# Nanobody substitutions at a leucine-rich site on a cyanobacterial phosphohydrolase

A loop aspartate, flanked in sequence by two leucines, was the most distinctive residue of this site on a phosphohydrolase from Cyanophyceae. Nearby helices supplied more leucines, along with serines and acidic side chains. The binder was a nanobody, numbered here sequentially along its chain. All structures were computed, and effects on binding were inferred from them rather than measured.

Target sequence: MFETVEDAIALLESLSAPAQLVQHHRLVAEAALELVKQLHHLFPEFAFNRQLVLVGAALHDVGKIQHKNEISGSGNHHERDGEKLLLSLDLLPEIARFCRTHAQWHSIDATTEDWLVALADTLWKGCRKQELEAKIIDAIAKQTGKDFWDVFIAADSLFEAIADCGQERLSRSLL

Starting nanobody: EVQLVESGGGLVQAGGSLRLSCVASGITVSTSWLAWYRQPPGNERDWVATIINRSPLYADSVKGRFTVSRDNAKNTLYLQMNSLEPEDTATYYCWDIRNRIWGQGTLVTVSS

In silico complex, binder last:
Amino acid sequence: MFETVEDAIALLESLSAPAQLVQHHRLVAEAALELVKQLHHLFPEFAFNRQLVLVGAALHDVGKIQHKNEISGSGNHHERDGEKLLLSLDLLPEIARFCRTHAQWHSIDATTEDWLVALADTLWKGCRKQELEAKIIDAIAKQTGKDFWDVFIAADSLFEAIADCGQERLSRSLL
Amino acid sequence: EVQLVESGGGLVQAGGSLRLSCVASGITVSTSWLAWYRQPPGNERDWVATIINRSPLYADSVKGRFTVSRDNAKNTLYLQMNSLEPEDTATYYCWDIRNRIWGQGTLVTVSS
């Protein structure tokens, strides 16, 4: 069973992922861990699969092993090919789909976990995405029954705190 | 303590076949994440194949010629190598992905 970030990292290394790609996944997963911990602390009634978010964050760009020009450059071939790669190893479809869905978070079939992986992939480097954050804030408000603006104030502070560590994470990514 | 012991290497003519074994202790092969690598003389280790669940994934250079399988009763991982070419000459290693443990290797030499 695929259960931990370290399992995901071990898989990437076994597939000969370049060191910078492995480090990228470690750093996004670090941001994802802080995000899911703080969401649980602030909004304990907000339900989502924590383990799925962490593993999804740790695998989302695995397709870049097959598309190394996309590690630092533009392109989206790694999204579908990453999903295909993980499915060919018999990983669960709900894990493999993050390779595609982290970039397709506007999709009507996007899940809360898709949004959280996409957000970790933005916050880890100090960037904010207002539209994506609003979807998550709205989901929290609906599930908890709390007022949208009360959720916004707490969540915005949380997102900024994670993003504020972005320069430190970026310095570690330049191994 | 996890140990992996490869065997079955040797000298074989081009076009021939060979089956390598990786006998495991300290882990259960049926539930372990395992890989085969090879190191050609004077070169770095190259990935050959990975098995996590049931379906192995293969490097393009060996796809269709090499087959990975498990024997759970013997706690052994196999690499069946067919249609061997001189470029397949290497020391072959099995690897436990989660524990990051290498076997000691078995040498395969393919003569032209």
């Amino acid at each position: 069973m695929f259960e931990t970030v370290e399992d995901a990292i071990a898989l990437l290394e076994s597939l000969s992922a370049p060191a910078q790609l492995v480090q990228h996944h470690r750093l996004v997963a670090e941001a994802a861990l802080e995000l899911v911990k703080q969401l649980h602390h602030l909004f304990p009634e907000f339900a989502f699969n924590r383990q799925l978010v962490l593993v999804g964050a740790a695998l989302h760009d695995v397709g870049k092993i097959q598309h190394k020009n996309e590690i630092s450059g533009s392109g989206n071939h790694h999204e579908r090919d990453g999903e295909k790669l993980l499915l060919s190893l018999d990983l669960l479809p709900e894990i493999a789909r993050f390779c595609r869905t982290h970039a397709q978070w506007h999709s009507i079939d996007a899940t809360t976990e898709d949004w959280l992986v996409a957000l970790a992939d933005t916050l880890w480097k100090g960037c904010r995405k207002q539209e994506l954050e609003a979807k998550i804030i709205d989901a929290i408000a609906k599930q908890t029954g709390k007022d949208f603006w009360d959720v916004f104030i707490a969540a915005d502070s949380l997102f900024e705190a994670i993003a504020d560590c972005g320069q430190e994470r970026l310095s570690r990514s330049l191994l | 303590e996890v140990q992996l012991v490869e065997s079955g290497g040797g000298l074989v003519q081009a076009g021939g076949s060979l089956r390598l074994s990786c006998v495991a202790s300290g882990i259960t092969v049926s539930t372990s994440w395992l890989a085969w690598y090879r190191q050609p003389p004077g070169n770095e280790r190259d990935w050959v194949a990975t098995i996590i669940n049931r379906s192995p994934l293969y490097a393009d250079s060996v796809k269709g010629r090499f087959t990975v399988s498990r024997d759970n009763a013997k706690n052994t991982l196999y690499l069946q190598m067919n249609s061997l070419e001189p470029e397949d000459t290497a020391t072959y290693y099995c690897w436990d992905i989660r524990n990051r443990i290498w076997g000691q290797g078995t040498l395969v030499t393919v003569s032209s």

In the starting model, the binder's CDR2 loop met that aspartate, D90, through N53, R54 and S55, while T50, I52 and L57 lay against target leucines. Framework residues Y37 and W47 contacted the target's S14 and L15, and W33 in CDR1 rested on its F2 and D7. In CDR3, I97 covered the target's A10 and S14, and R98 and R100 formed salt bridges with its D7 and E13.

Each step altered the working design, meaning the best so far, and was compared with it. Substitutions always refer to the binder.

## Step 1: R100K

R100K was predicted to be harmful. The arginine in CDR3 had paired with the target's E13, although it also lay near the like-charged R26. Lysine kept the positive charge but offered fewer hydrogen-bond donors, and the variant could not be placed reliably on the target. The starting sequence remained the working design.

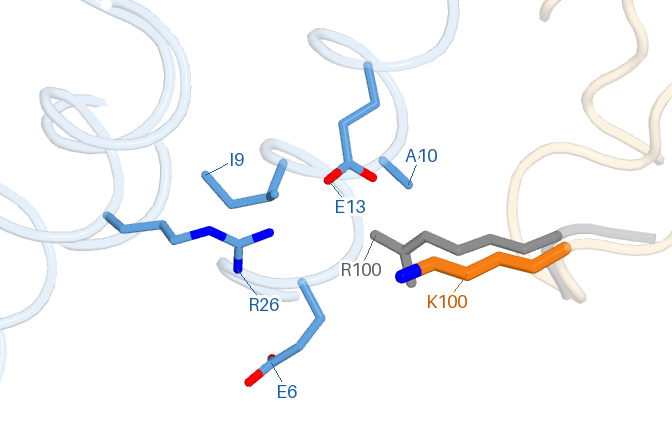
R100K near target residues E13 and R26, with the old side chain gray, the new one orange and the target's residues blue. In every panel, a dashed line is a polar contact in that particular model; the text follows the consensus of the predictions, so the two can differ.

## Step 2: S55G, P56A and R100K

With S55G, P56A and R100K together, the modelled interaction got stronger. In CDR2, G55 gave up serine's hydrogen bonds to the target's D90 and only grazed S88, L89 and D90. Proline had scarcely reached the target's S88, whereas A56 made a backbone-to-backbone hydrogen bond with it. Glycine's flexibility and the removal of the proline ring may have let the loop settle differently.

The binder's R54 gained a salt bridge to D90, while its I52 lost contact with the target's L11. K100 paired with E13, with no close approach to R26 evident. No substitution could take sole credit, and all three were carried forward.

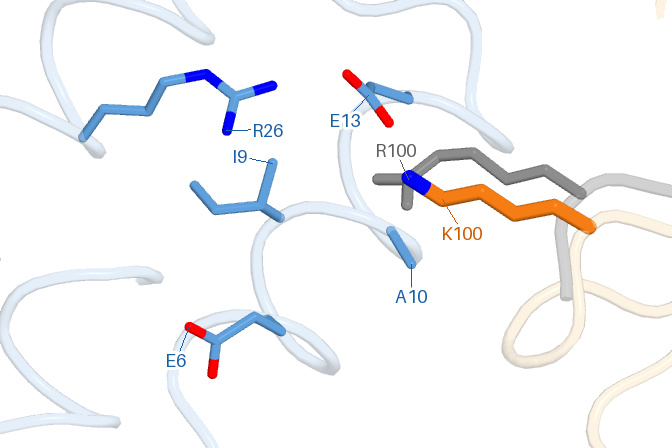
R100K beside target residues E6, I9, A10, E13 and R26.

## Step 3: T50L and R54N

The CDR2 pair T50L and R54N was expected to help. Threonine had rested on the target's L89, while the longer, nonpolar leucine met L15, a natural hydrophobic partner. N54 lost arginine's packing and salt bridge with the target's D90 but retained the backbone hydrogen bond.

Elsewhere, the binder's D46 and W95 gained hydrogen bonds to the target's S16 and S14, respectively, suggesting a closer fit on that side. Both substitutions entered the working design, their separate contributions unknown.

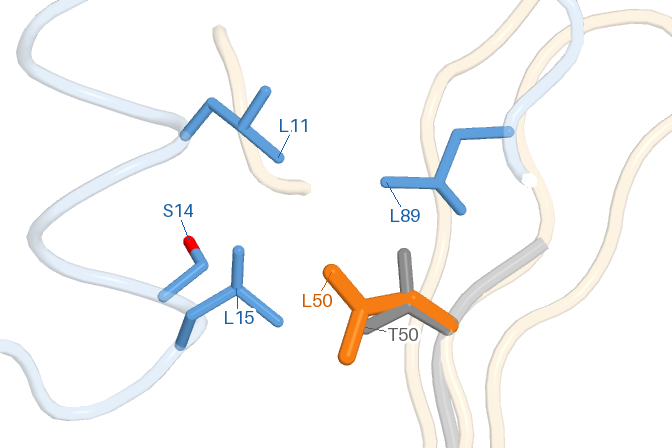
T50L among target residues L11, S14, L15 and L89.

## Step 4: I97R

I97R made the modelled interaction much weaker. Isoleucine in CDR3 had lain against the target's A10 and S14, small residues that allow close approach to a helix. Arginine left the binding position uncertain, perhaps because a long, charged chain could not reproduce that compact fit. I97 stayed.

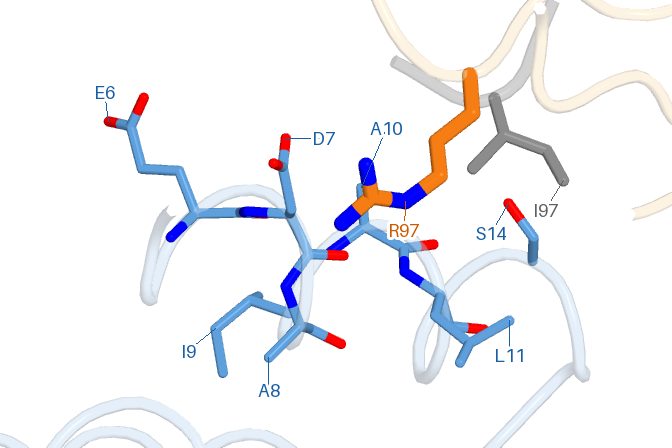
I97R near target residues D7, A10 and S14, with the variant laid onto the earlier design's pose.

## Step 5: L50A and N53A

Together, L50A and N53A were predicted to be very harmful. L50 had contacted the target's L15, and N53 had both leaned on D90 and hydrogen-bonded to its backbone. With both shortened, the nanobody bound differently in the model: A50 met the target's W149, and A53 had no consistent partner. Either loss could have unsettled the original arrangement, and neither substitution was kept.

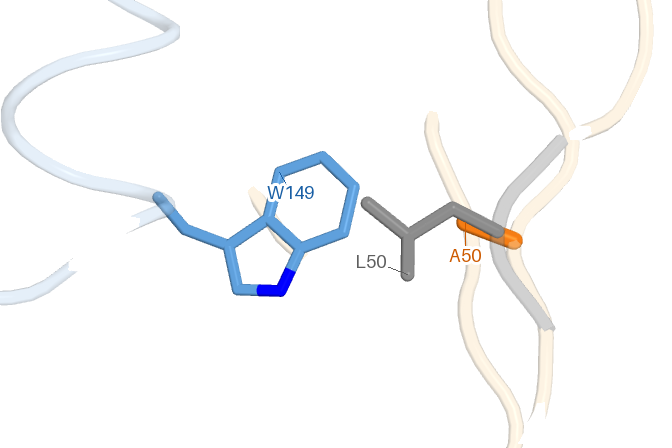
L50A beside the target's W149, with the old binder laid onto the new pose.

## Step 6: I97V

I97V was expected to hurt badly. Valine preserved isoleucine's branching and nonpolar character and lacked just one carbon, yet the contact with the target's A10 and S14 gave way to an unreliable model. Hydrophobicity alone was apparently insufficient, so the working design retained isoleucine.

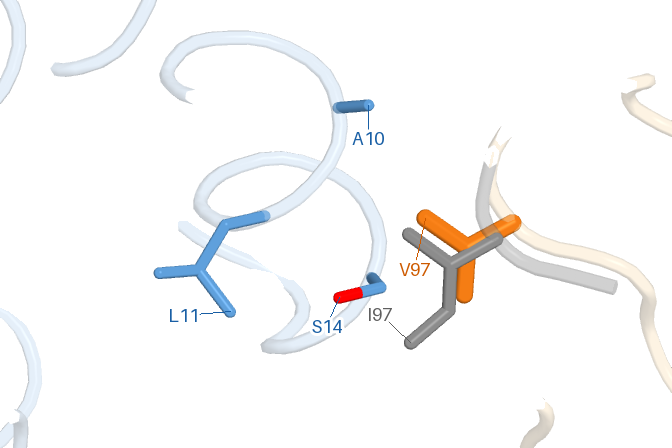
I97V next to target residues A10, L11 and S14.

## Step 7: A56V and I97H

The modelled interaction weakened sharply with A56V and I97H. A56 had made the backbone bond to the target's S88, and I97 had covered A10 and S14. Branched valine might have constrained the loop, and histidine's polar ring was a poor mimic of isoleucine. No trustworthy complex emerged to separate these possibilities, and both were dropped.

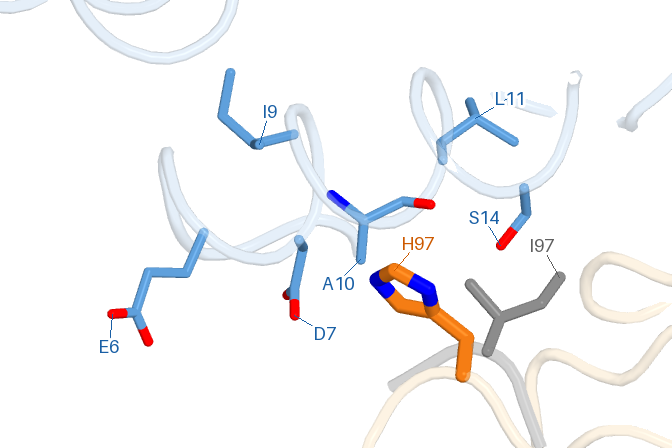
I97H near target residues A10, L11 and S14, with the variant laid onto the earlier design's pose.

## Step 8: W33K

W33K was predicted to do substantial harm. The CDR1 tryptophan had rested against the target's D7. Lysine might seem a good partner for an aspartate, but the binder's R98 already supplied a salt bridge there, and the variant had no dependable placement. The broad ring probably offered more than another charge, and W33 remained.

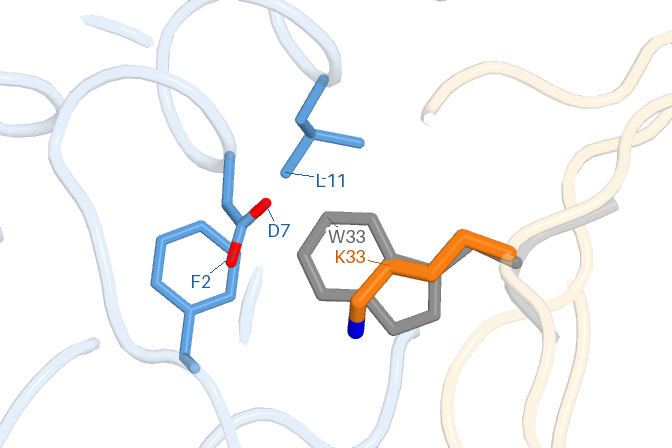
W33K near target residues F2, D7 and L11, with the variant laid onto the earlier design's pose.

## Step 9: L50S

L50S left the modelled interaction far weaker. Where leucine had reached the target's L15, the small, polar serine merely brushed S14. The binder also lost Y37's packing against S14, D46's hydrogen bond to S16 and W47's contact with L15.

New contacts did not compensate: the binder's W33 met L11, N53 bonded to the L89 backbone, and N54 gained a hydrogen bond to D90. Leucine therefore seemed to support the neighboring framework contacts as well as its own, and it was retained.

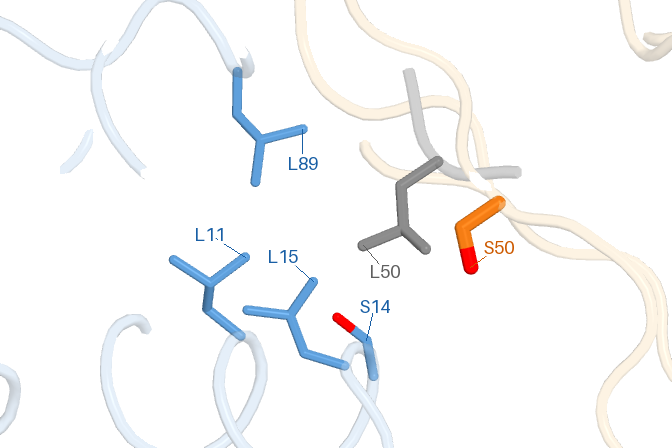
L50S among target residues L11, S14, L15 and L89.

## Step 10: G55S

Restoring serine with G55S was expected to hurt considerably. Glycine had only skimmed the target's S88, L89 and D90, so its contacts did not explain why the variant's placement became doubtful. Serine had bonded to D90 in the starting design, but the altered CDR2 may have needed a backbone shape that glycine adopts more easily. G55 stayed.

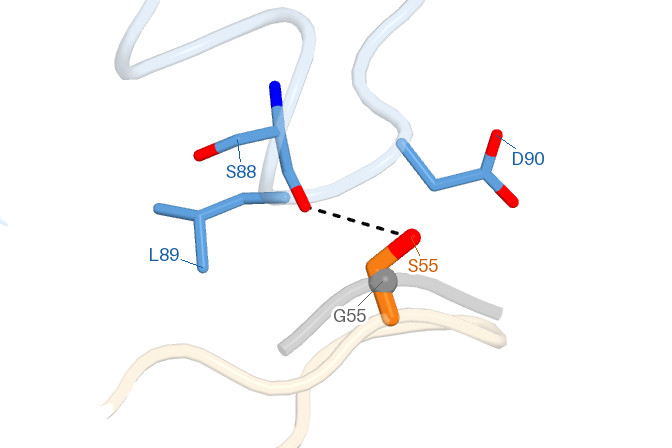
G55S beside target residues S88, L89 and D90.

## Step 11: W33F and L50T

W33F with L50T was predicted to be strongly harmful. The pair shrank the ring against the target's D7 and replaced the leucine against L15 with the original, shorter threonine. Reduced packing at either position could explain why no convincing complex formed. Both were discarded.

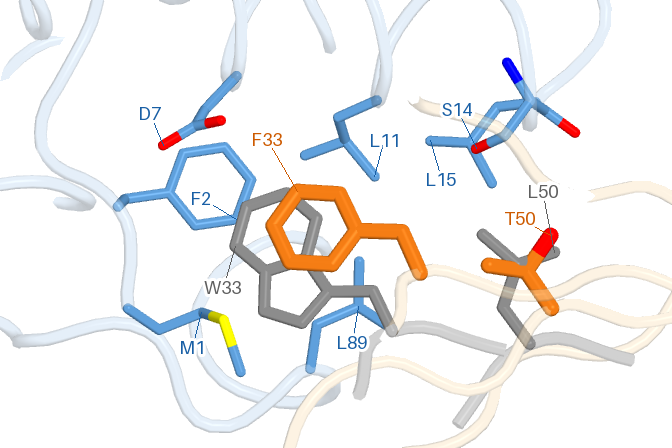
W33F and L50T with target residues including D7, L11, L15 and L89.

## Step 12: L50H, I52F and N54H

Combining L50H, I52F and N54H greatly weakened the modelled interaction. The original residues had contacted the target's L15, L89 and D90, respectively. Three rigid rings may have crowded CDR2, but the binding geometry was too uncertain to show this. The working design was unchanged.

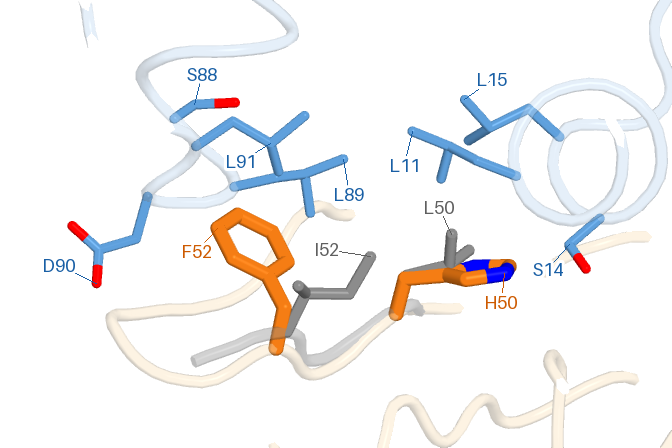
L50H and I52F near target residues L11, L15, L89 and L91, with the variant laid onto the earlier design's pose.

## Step 13: L50G, G55K and L57Y

L50G, G55K and L57Y were together expected to hurt severely. They removed the side chain facing the target's L15, added a long, charged one near S88 through D90, and put a bulky ring where leucine had met L85 and L89. The model offered no reliable arrangement from which to apportion blame, and none was kept.

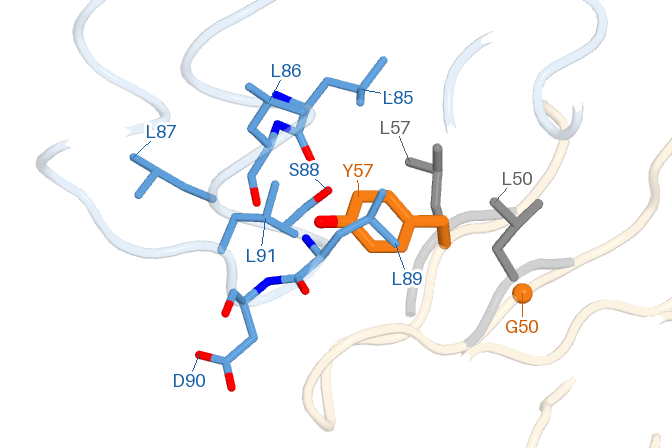
L57Y and L50G with target residues including L85, S88 and L89, the variant laid onto the earlier design's pose.

## Step 14: L50R, L57M and K100D

The modelled interaction became much weaker with L50R, L57M and K100D. Arginine brought charge to the contact with the target's L15, methionine replaced the leucine against L85 and L89, and aspartate reversed the charge that had paired with E13. The charge changes were plausible culprits, although the complex was too uncertain to confirm this. All three were set aside.

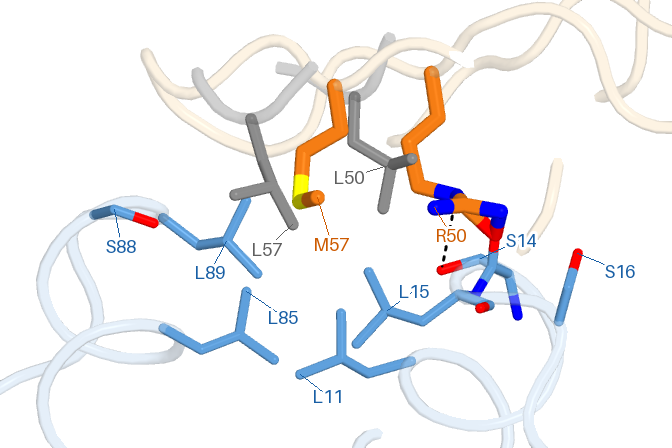
L50R and L57M with target residues including L15, L85 and L89.

## Step 15: I97F

I97F was predicted to be highly harmful. Phenylalanine offered a larger nonpolar surface than isoleucine had presented to the target's A10 and S14, yet the nanobody found no well-defined position. With smaller, aromatic and charged replacements all disfavored, a close requirement for shape seemed likely. I97 was kept.

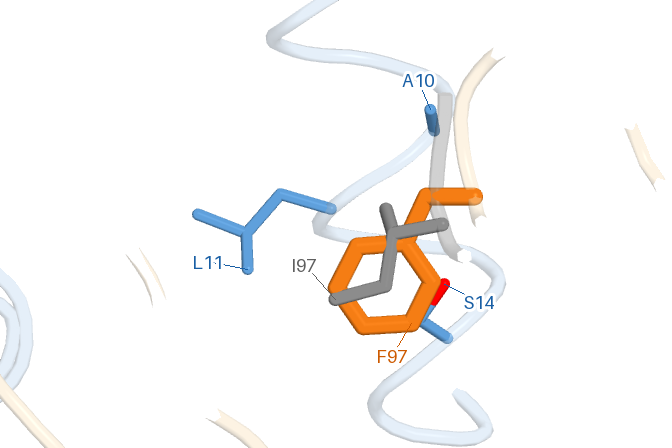
I97F next to target residues A10, L11 and S14.

## Step 16: I52L

I52L was expected to help. In the working design, this CDR2 isoleucine had contacted the target's L89, whereas leucine reached both L89 and L11. The two side chains have the same size, but leucine branches farther from the backbone, which probably let it span the target's leucines better. The substitution was adopted.

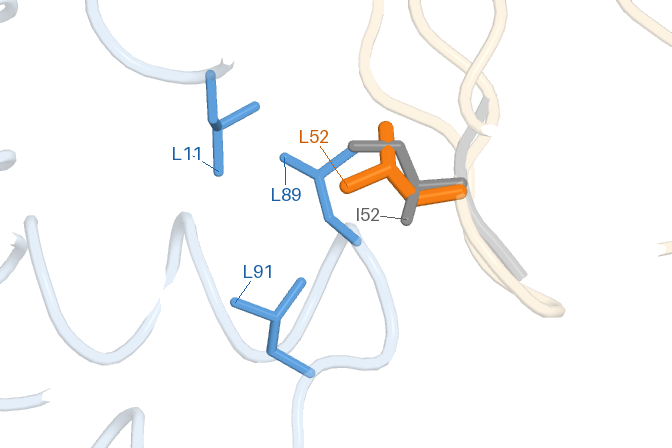
I52L among target residues L11, L89 and L91.

## The resulting design

The best design overall carried T50L, I52L, R54N, S55G, P56A and R100K. Its predicted interaction was far stronger than the starting design's, and its interface was modelled with confidence.

Final nanobody: EVQLVESGGGLVQAGGSLRLSCVASGITVSTSWLAWYRQPPGNERDWVALILNNGALYADSVKGRFTVSRDNAKNTLYLQMNSLEPEDTATYYCWDIRNKIWGQGTLVTVSS

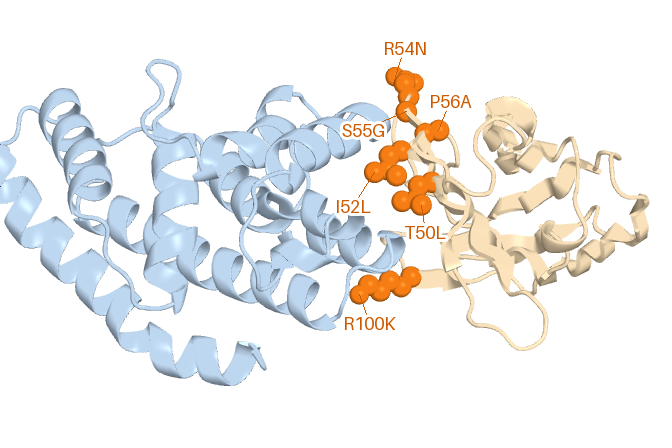
The whole final complex, with the target pale blue, the binder pale orange and side chains that differ from the start as orange spheres.

## What this target wants from a binder

The predictions favored nonpolar side chains over the target's leucines: binder W47 and L50 against L15, L52 against L11 and L89, and L57 against L85 and L89. Single substitutions supported leucine at positions 50 and 52, and most clearly isoleucine at 97, against the target's A10 and S14.

Around the target's S88 and D90, the favored CDR2 relied on hydrogen bonds involving backbone atoms, through N53, N54 and A56, with glycine at 55. The binder's Y37, D46 and W95 added hydrogen bonds at the target's S14 and S16, though these were never varied. On the acidic side, the models favored W33 and R98 against D7 and a positive residue at 100 facing E13, with lysine succeeding only alongside CDR2 changes.

The predictions argued against shrinking L50, replacing I97 even conservatively, exchanging W33 for lysine, or restoring serine at 55 in the altered loop. Added rings in CDR2 and a negative charge at 100 were also disfavored, but only in combinations, so those warnings were less certain.